# A minibinder against a Pseudomonadota acyl-CoA thioester hydrolase

The starting design is a 64-residue minibinder that lays its third strand along an exposed strand of the target, an acyl-CoA thioester hydrolase from Pseudomonadota, and rests its helix beside it.

Target: MSVDPRFSWPTRIYWEDTDAGGVVYHARYVAFMERARTEWMRALGYGQERMRCDHGLVFAVRSMSMDFLKPARLDDALAVTATLVQCKRASMVFAQAVHRGDETLLTAQVKIAALDATTFKPRGMDDALHAALKHLEFPESAH

Starting binder: GEVVEIQLSPYARMTIERKEDSVKATFKVDYPDDDIDEEELKEFRKLLHDGLDEWLRKFFRRLR

This is the structural model for those sequences.
């Protein structure tokens, strides 16, 4: 068994994220997860503008499955994780979760399509980019 | 569990299912074969966000 450090992005809950009762709007989790994936790519040297300008690619959600277990509330400090579980030439699958301490509030799988930045049709990553991301695949680590 | 299926647009749909200890939401987009532009991509993202908030809020409020 390997110890598999997962990427985690810190997120604080503010009033703007919640209803009047201080419970986070469900759509905010989508934004939190997108930020975590964005920062995962940036940490690898692939910021959004670099991907568009230098590689001619943009990434878009093709599907998302979310399991809402417990609500987040005002002033919570959350850890939003992102793990690349599958990388193909024109797509990726991320496993993501939202934690409050050792509590899991949400789990998700997010399927991402790689698209041409100009035509927005599916377009494969070049060999170097694909190899770099492929080496970062971690099988689902929820053992 | 109660299942609700919502067609958000010709290309985007959402399914919400109440499970024993959770609520599961699935969103899927079938991108068209024709070229799409940046504004259409923004529309798909808005459909996810607005649909999720609208439908899950209704779903949870019916429980309270």
């Amino acid at each position: 068994m390997s110890v598999d450090p997962r990427f985690s992005w810190p997120t604080r809950i503010y009033w703007e994220d919640t209803d009047a009762g201080g419970v986070v709007y469900h759509a905010r989790y989508v934004a939190f997860m997108e930020r975590a994936r964005t920062e995962w790519m940036r940490a690898l040297g692939y910021g959004q503008e670099r991907m568009r300008c230098d590689h001619g690619l943009v990434f878009a959600v093709r599907s998302m499955s979310m399991d809402f277990l417990k609500p987040a509330r005002l002033d919570d400090a959350l850890a939003v994780t992102a793990t690349l579980v599958q990388c193909k030439r024109a797509s990726m699958v991320f496993a993501q979760a939202v934690h409050r301490g050792d509590e899991t509030l949400l789990t998700a799988q997010v399927k991402i399509a790689a698209l041409d930045a100009t035509t927005f049709k599916p377009r494969g990553m070049d060999d170097a980019l694909h190899a770099a991301l492929k080496h970062l695949e971690f099988p689902e680590s929820a053992h | 569990g109660e299942v609700v299926e919502i067609q958000l647009s010709p290309y985007a749909r959402m399914t919400i299912e109440r499970k024993e200890d959770s609520v599961k939401a699935t969103f899927k987009v079938d991108y068209p074969d024709d070229d799409i532009d940046e504004e259409e991509l923004k529309e798909f993202r808005k459909l996810l966000h607005d649909g999720l908030d609208e439908w899950l809020r209704k779903f949870f409020r019916r429980l309270r």

All structures and binding changes here are computed from modelled interfaces, not measured.

Binder Val23, Ala25, Phe27 and Val29 form backbone hydrogen bonds with target Phe68, Met66, Met64 and Arg62. The binder's helix covers target His26, Ala27 and Val30 with leucines, and reaches target Phe120 near its start. Each round mutates the baseline, the best design so far.

## Round 1: T15V, A25V, Y31F, D37T

Binder Ala25 pairs with target Met66, and Tyr31 lies against target Val61 and Arg62, hydrogen-bonding to the Val61 backbone. Asp37 grazes target Phe120; Thr15 has no steady contact.

The result is a predicted gain and becomes the baseline. Val25 adds packing on target Met66 and Phe68, while Phe31 loses the hydrogen bond and contacts target Arg62 and Ala113. Better hydrophobic filling may explain it, though no mutation is isolated.

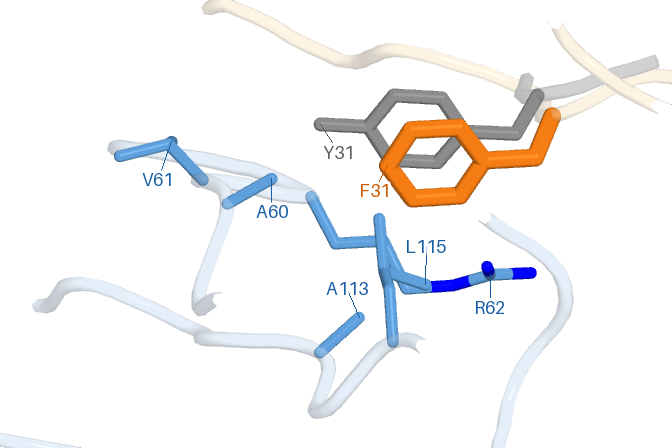
Y31F near target Val61, Arg62 and Ala113, with the old side chain gray, the new one orange and target residues blue. Each close-up shows one of several predicted models, with close polar atoms joined by dashes; the description keeps to bonds found in a majority of the models.

## Round 2: S22K, E38N, L41V

Binder Ser22 touches target Leu69, Glu38 rests on target Phe120, and Leu41 packs against target Ala60, Leu115 and Phe120.

This variant ranks lower. Lys22 and Asn38 keep their partners, but Val41 reaches only target Phe120, suggesting that valine is too short for this hydrophobic patch.

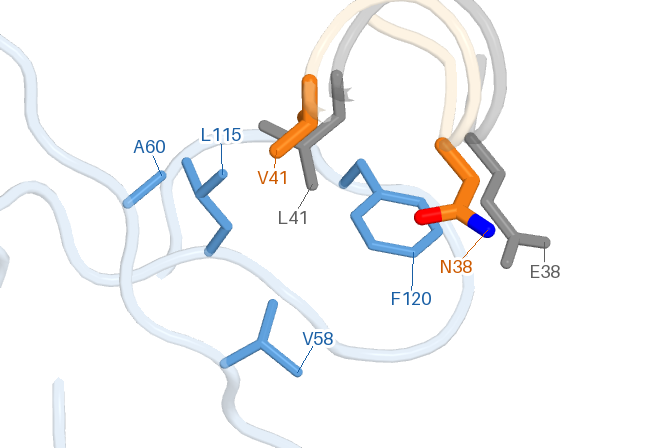
L41V and E38N beside target Ala60, Leu115 and Phe120.

## Round 3: K24R, L48M, D53E

Binder Lys24 skims target Ser65 through Asp67, and Leu48 contacts target Val30. Asp53 hydrogen-bonds to the backbone of target His26 and Ala27.

Predicted binding is essentially unchanged, so the baseline stays. Arg24 forms a salt bridge with target Asp67, but Met48 loses steady contact and Glu53 keeps only the bond to target Ala27. These effects may cancel.

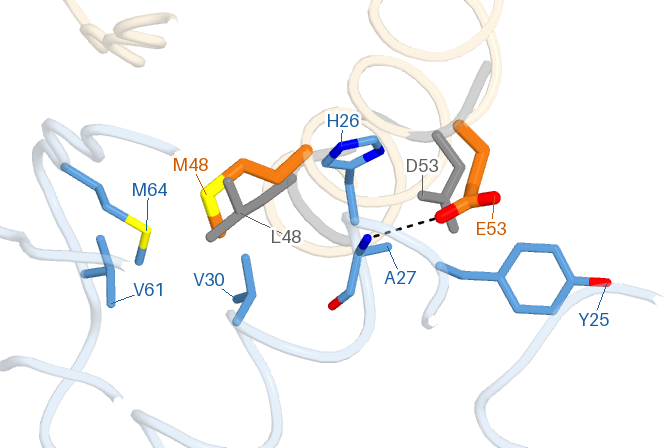
D53E and L48M near target His26, Ala27 and Val30.

## Round 4: E38D, R45Y, D53E

Binder Glu38 leans on target Phe120, Arg45 forms a salt bridge with target Glu34, and Asp53 binds the backbone at target His26 and Ala27.

The predicted loss is large. Tyr45 finds no steady partner, Asp38 and Glu53 barely reach the target, and binder Asp35 loses its salt bridge to target Lys121. Since round 3 tolerated D53E, suspicion falls on the lost charge at 45 or the shortening at 38.

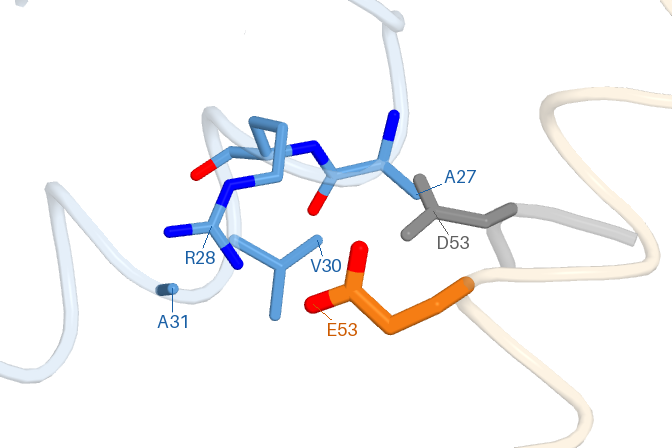
D53E near target Ala27 and Arg28, with the old binder overlaid on the new pose.

## Round 5: D35N, R45K, R64N

Binder Asp35 and Arg45 form salt bridges with target Lys121 and Glu34, respectively. Binder Arg64 has no lasting contact.

The design ranks about level and is set aside. Lys45 preserves its bridge, while Asn35 only brushes target Lys121, so that second pairing appears dispensable.

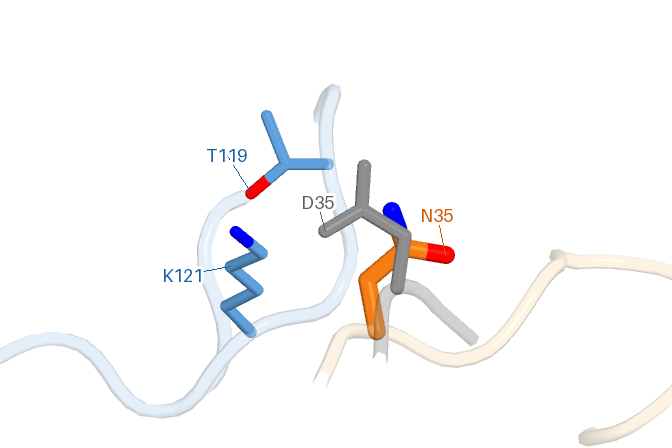
D35N beside target Thr119 and Lys121.

## Round 6: K24R, H49D, F60I

Binder Lys24 again skims the target strand, His49 sits on target Val30 and Ala31, and Phe60 now lacks steady contact.

This combination is predicted to bind more tightly and is carried forward. Arg24 bridges to target Asp67, Asp49 touches target Ala27, and Ile60 grazes target His26. The salt bridge plausibly helps, here without round 3's accompanying losses.

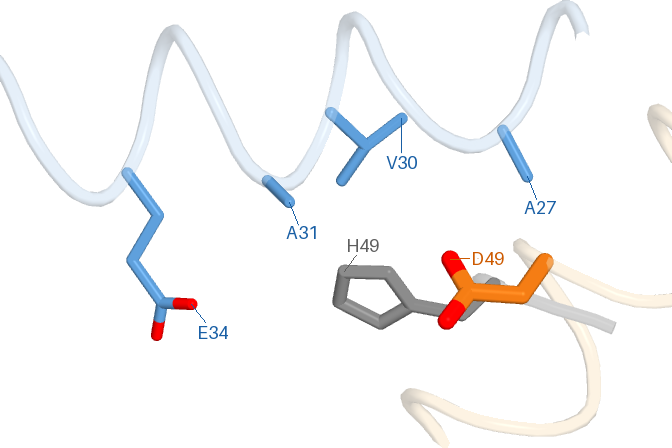
H49D near target Ala27, Val30 and Ala31.

## Round 7: K28R, E38M, D53M

Binder Lys28 contacts target Ser63, Glu38 contacts target Phe120, and Asp53 hydrogen-bonds to the target Ala27 backbone.

The variant ranks far lower. Met38 retains its contact, but Met53 trades the hydrogen bond for packing on target Tyr25, and Arg28 approaches target Arg62. The missing bond and charge repulsion could both contribute.

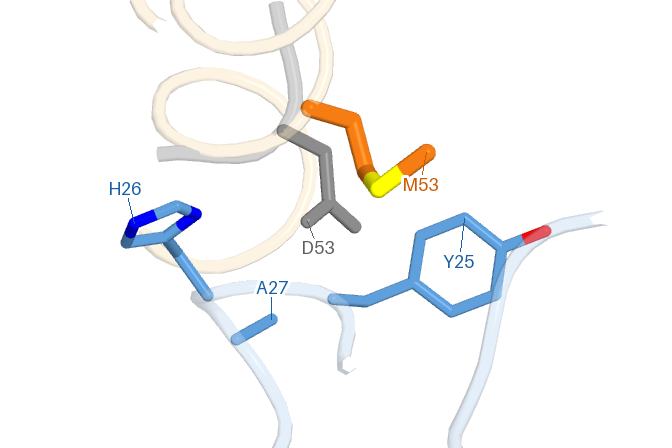
D53M beside target Tyr25, His26 and Ala27.

## Round 8: F27L, V29I, L56I

Binder Phe27 and Val29 pair with target Met64 and Arg62, while Leu56 lies on target His26 and Phe68.

These conservative mutations are predicted to weaken binding greatly. All three positions keep their contacts, yet binder Leu48 and Leu52 lose target Met64 and Met66, respectively. Altered packing between the binder's strand and helix is one possibility.

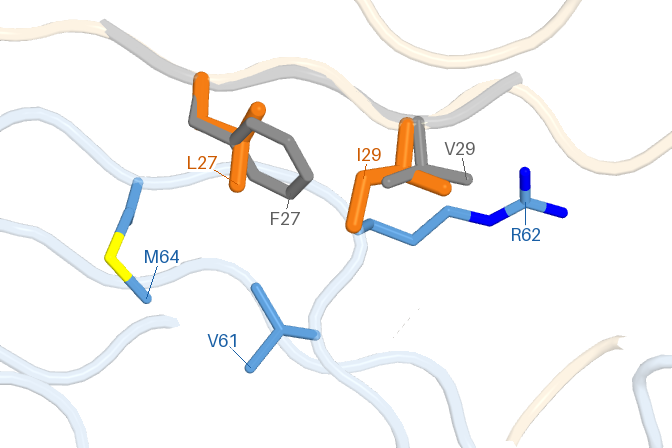
F27L and V29I along target Val61, Arg62 and Met64.

## Round 9: D35N, I36L, R45K

Binder Asp35 pairs with target Lys121, Ile36 packs on target Phe120, and Arg45 contacts target Val30 and Glu34.

There is no appreciable predicted change, and the baseline stands. Asn35 hydrogen-bonds to target Lys121, and Leu36 grazes target Thr119 and Phe120. Lys45 again holds the salt bridge, suggesting that either positive residue serves.

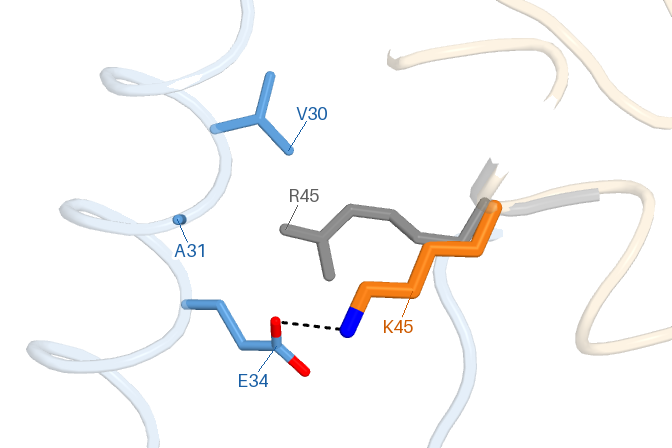
R45K near target Val30 and Glu34.

## Round 10: I36L, R61D, R64N

Binder Ile36 rests on target Phe120; Arg61 and Arg64, at the binder's C-terminal end, have no steady partners.

The design ranks higher and becomes the baseline. Leu36 only brushes target Thr119 and Phe120, and Asp61 and Asn64 add nothing steady, so the contacts do not explain the gain.

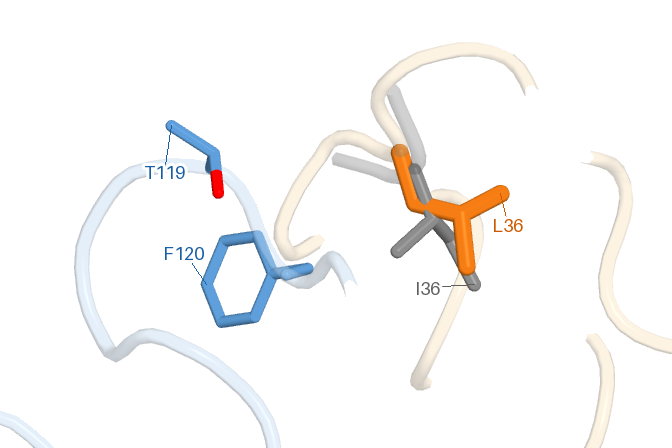
I36L beside target Thr119 and Phe120.

## Round 11: R24K, D33I, L36A, L41E

Binder Arg24 bridges to target Asp67, and Leu41 covers target Ala60, Leu115 and Phe120. Asp33 and Leu36 lightly touch the target loop around Phe120.

A large predicted loss follows, with a shifted pose. Ile33 packs on target Lys121 and Pro122, but Ala36 and Glu41 lose contact, and the bridges to target Asp67 and Glu34 disappear. A carboxylate facing Leu41's hydrophobic patch is a likely contributor.

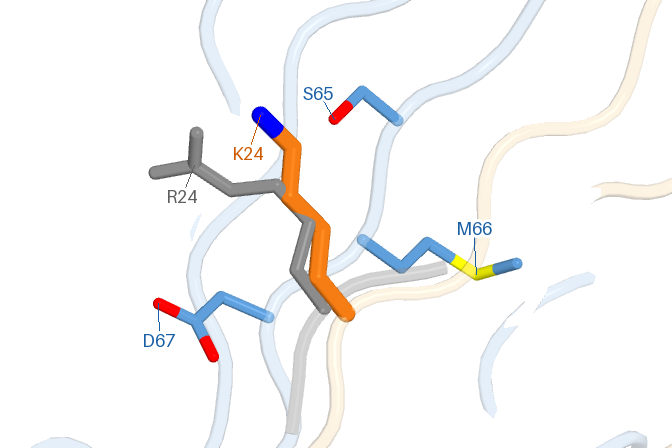
R24K beside target Ser65, Met66 and Asp67.

## Round 12: R24Y, F27H, D35Y

Binder Arg24 and Asp35 form salt bridges with target Asp67 and Lys121, and Phe27 pairs with target Met64.

This design is predicted to bind more weakly. Tyr24 hydrogen-bonds to target Ser65 and Tyr35 leans on target Lys121, but both bridges are gone. His27 keeps the backbone pairing, though it may pack less well than phenylalanine.

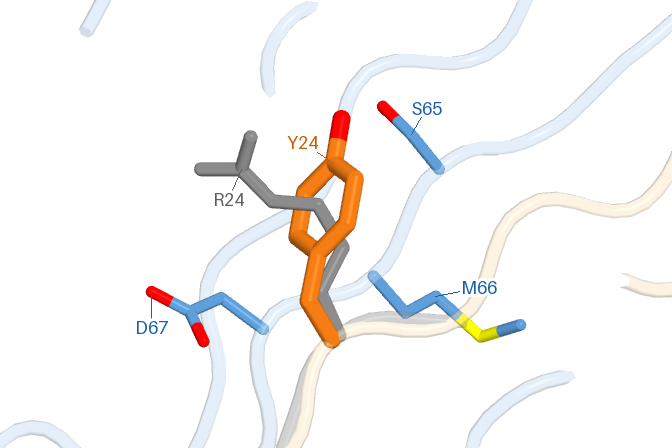
R24Y against target Ser65, Met66 and Asp67.

## Round 13: V29I, D35N, E40K

Binder Val29 pairs with target Arg62, Asp35 bridges to target Lys121, and Glu40 makes no steady contact.

The mutations are predicted to strengthen binding and join the baseline. Ile29 keeps its pairing, while Asn35 and Lys40 have no steady partners. Binder Asp53 gains contact with target Tyr25 and a bond to the His26 backbone, perhaps reflecting a better-seated helix. V29I's presence here points toward F27L or L56I as the trouble in round 8.

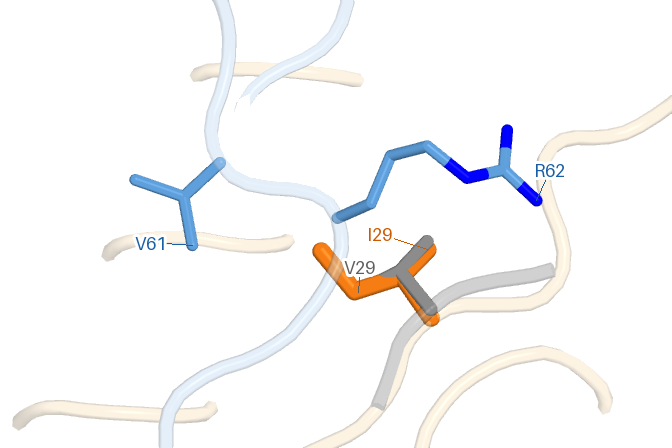
V29I beside target Val61 and Arg62.

## Round 14: K28L, E38Y, L41K

Binder Lys28 touches target Ser63. Glu38 and Leu41 share target Phe120, with Leu41 also reaching target Ala60.

The outcome is a predicted loss. Tyr38 and Lys41 keep those contacts, but Leu28 barely meets the target, and binder Asp53 gives up its recent gains. Lysine's charge may suit the patch at 41 poorly.

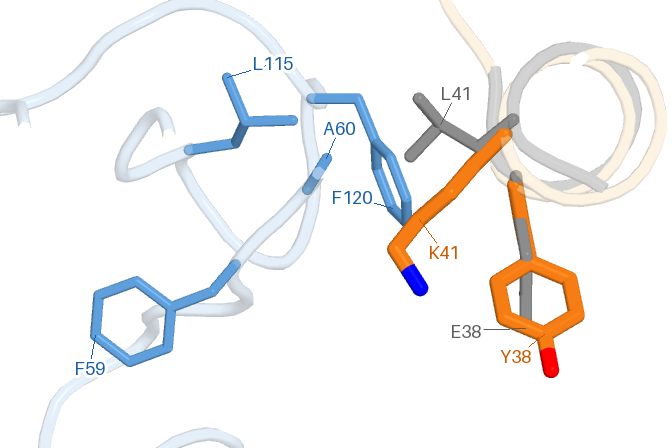
L41K and E38Y near target Ala60, Leu115 and Phe120.

## Round 15: V23A, K28E, L48M

Binder Val23 pairs with target Phe68, Lys28 contacts target Ser63, and Leu48 lies against target Val30 and Met64.

The variant ranks lower. All three replacements keep their partners, though binder Ser22 loses target Asp67. The contacts say little, but alanine's weaker preference for strands might matter.

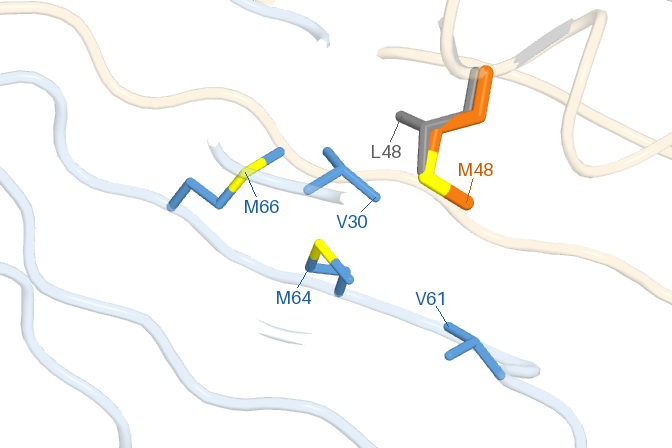
L48M near target Val30 and Met64.

## Round 16: L36V, E38I, D53W

Binder Leu36 and Glu38 pack on target Phe120. Asp53 touches target Tyr25 and binds the backbone of target His26 and Ala27.

Binding is predicted to weaken sharply. Val36 and Ile38 still reach target Phe120, but Trp53 packs on target Tyr25 and Ala27 without either hydrogen bond. As with methionine, bulk seems a poor substitute for the carboxylate.

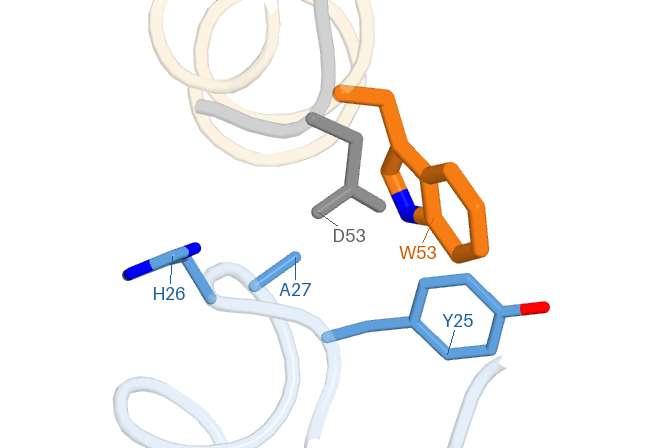
D53W beside target Tyr25, His26 and Ala27.

## What this target wants from a binder

The best design comes from round 13. It ranks far above the start and has a confidently predicted interface.

Final binder: GEVVEIQLSPYARMVIERKEDSVRVTFKIDFPDDNLTEEKLKEFRKLLDDGLDEWLRKFIDRLN

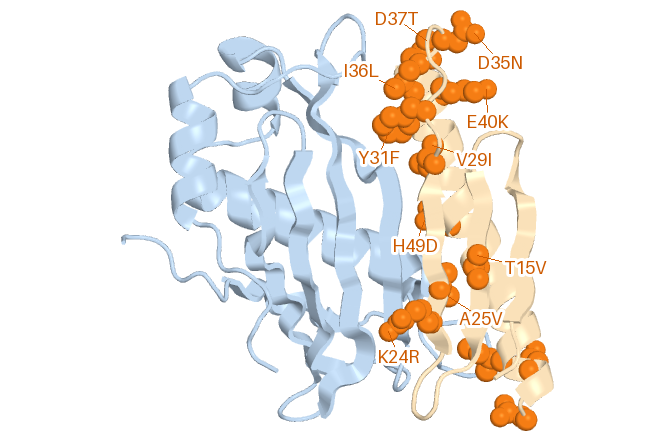
The final complex, with the target pale blue, the binder pale orange and side chains that differ from the start as orange spheres.

The predictions favor strand pairing through binder positions 23, 25, 27 and 29, with hydrophobic side chains throughout, including valine at 25 and phenylalanine at 27. Beside them, binder Arg24 complements target Asp67.

On the helix, they favor leucine at 41 against target Ala60 and Phe120, and leucines at 48, 52 and 56 over target His26, Val30, Met64, Met66 and Phe68. Position 45 suits arginine or lysine opposite target Glu34, and 53 suits a carboxylate, preferably aspartate, facing the backbone of target His26 and Ala27. The salt bridge to target Lys121 appears optional.

The predictions argue against shortened or charged residues at 41, bulky hydrophobics at 53, and replacing binder Phe27, Lys28 or Glu38. Because mutations always came in groups, each preference remains an inference.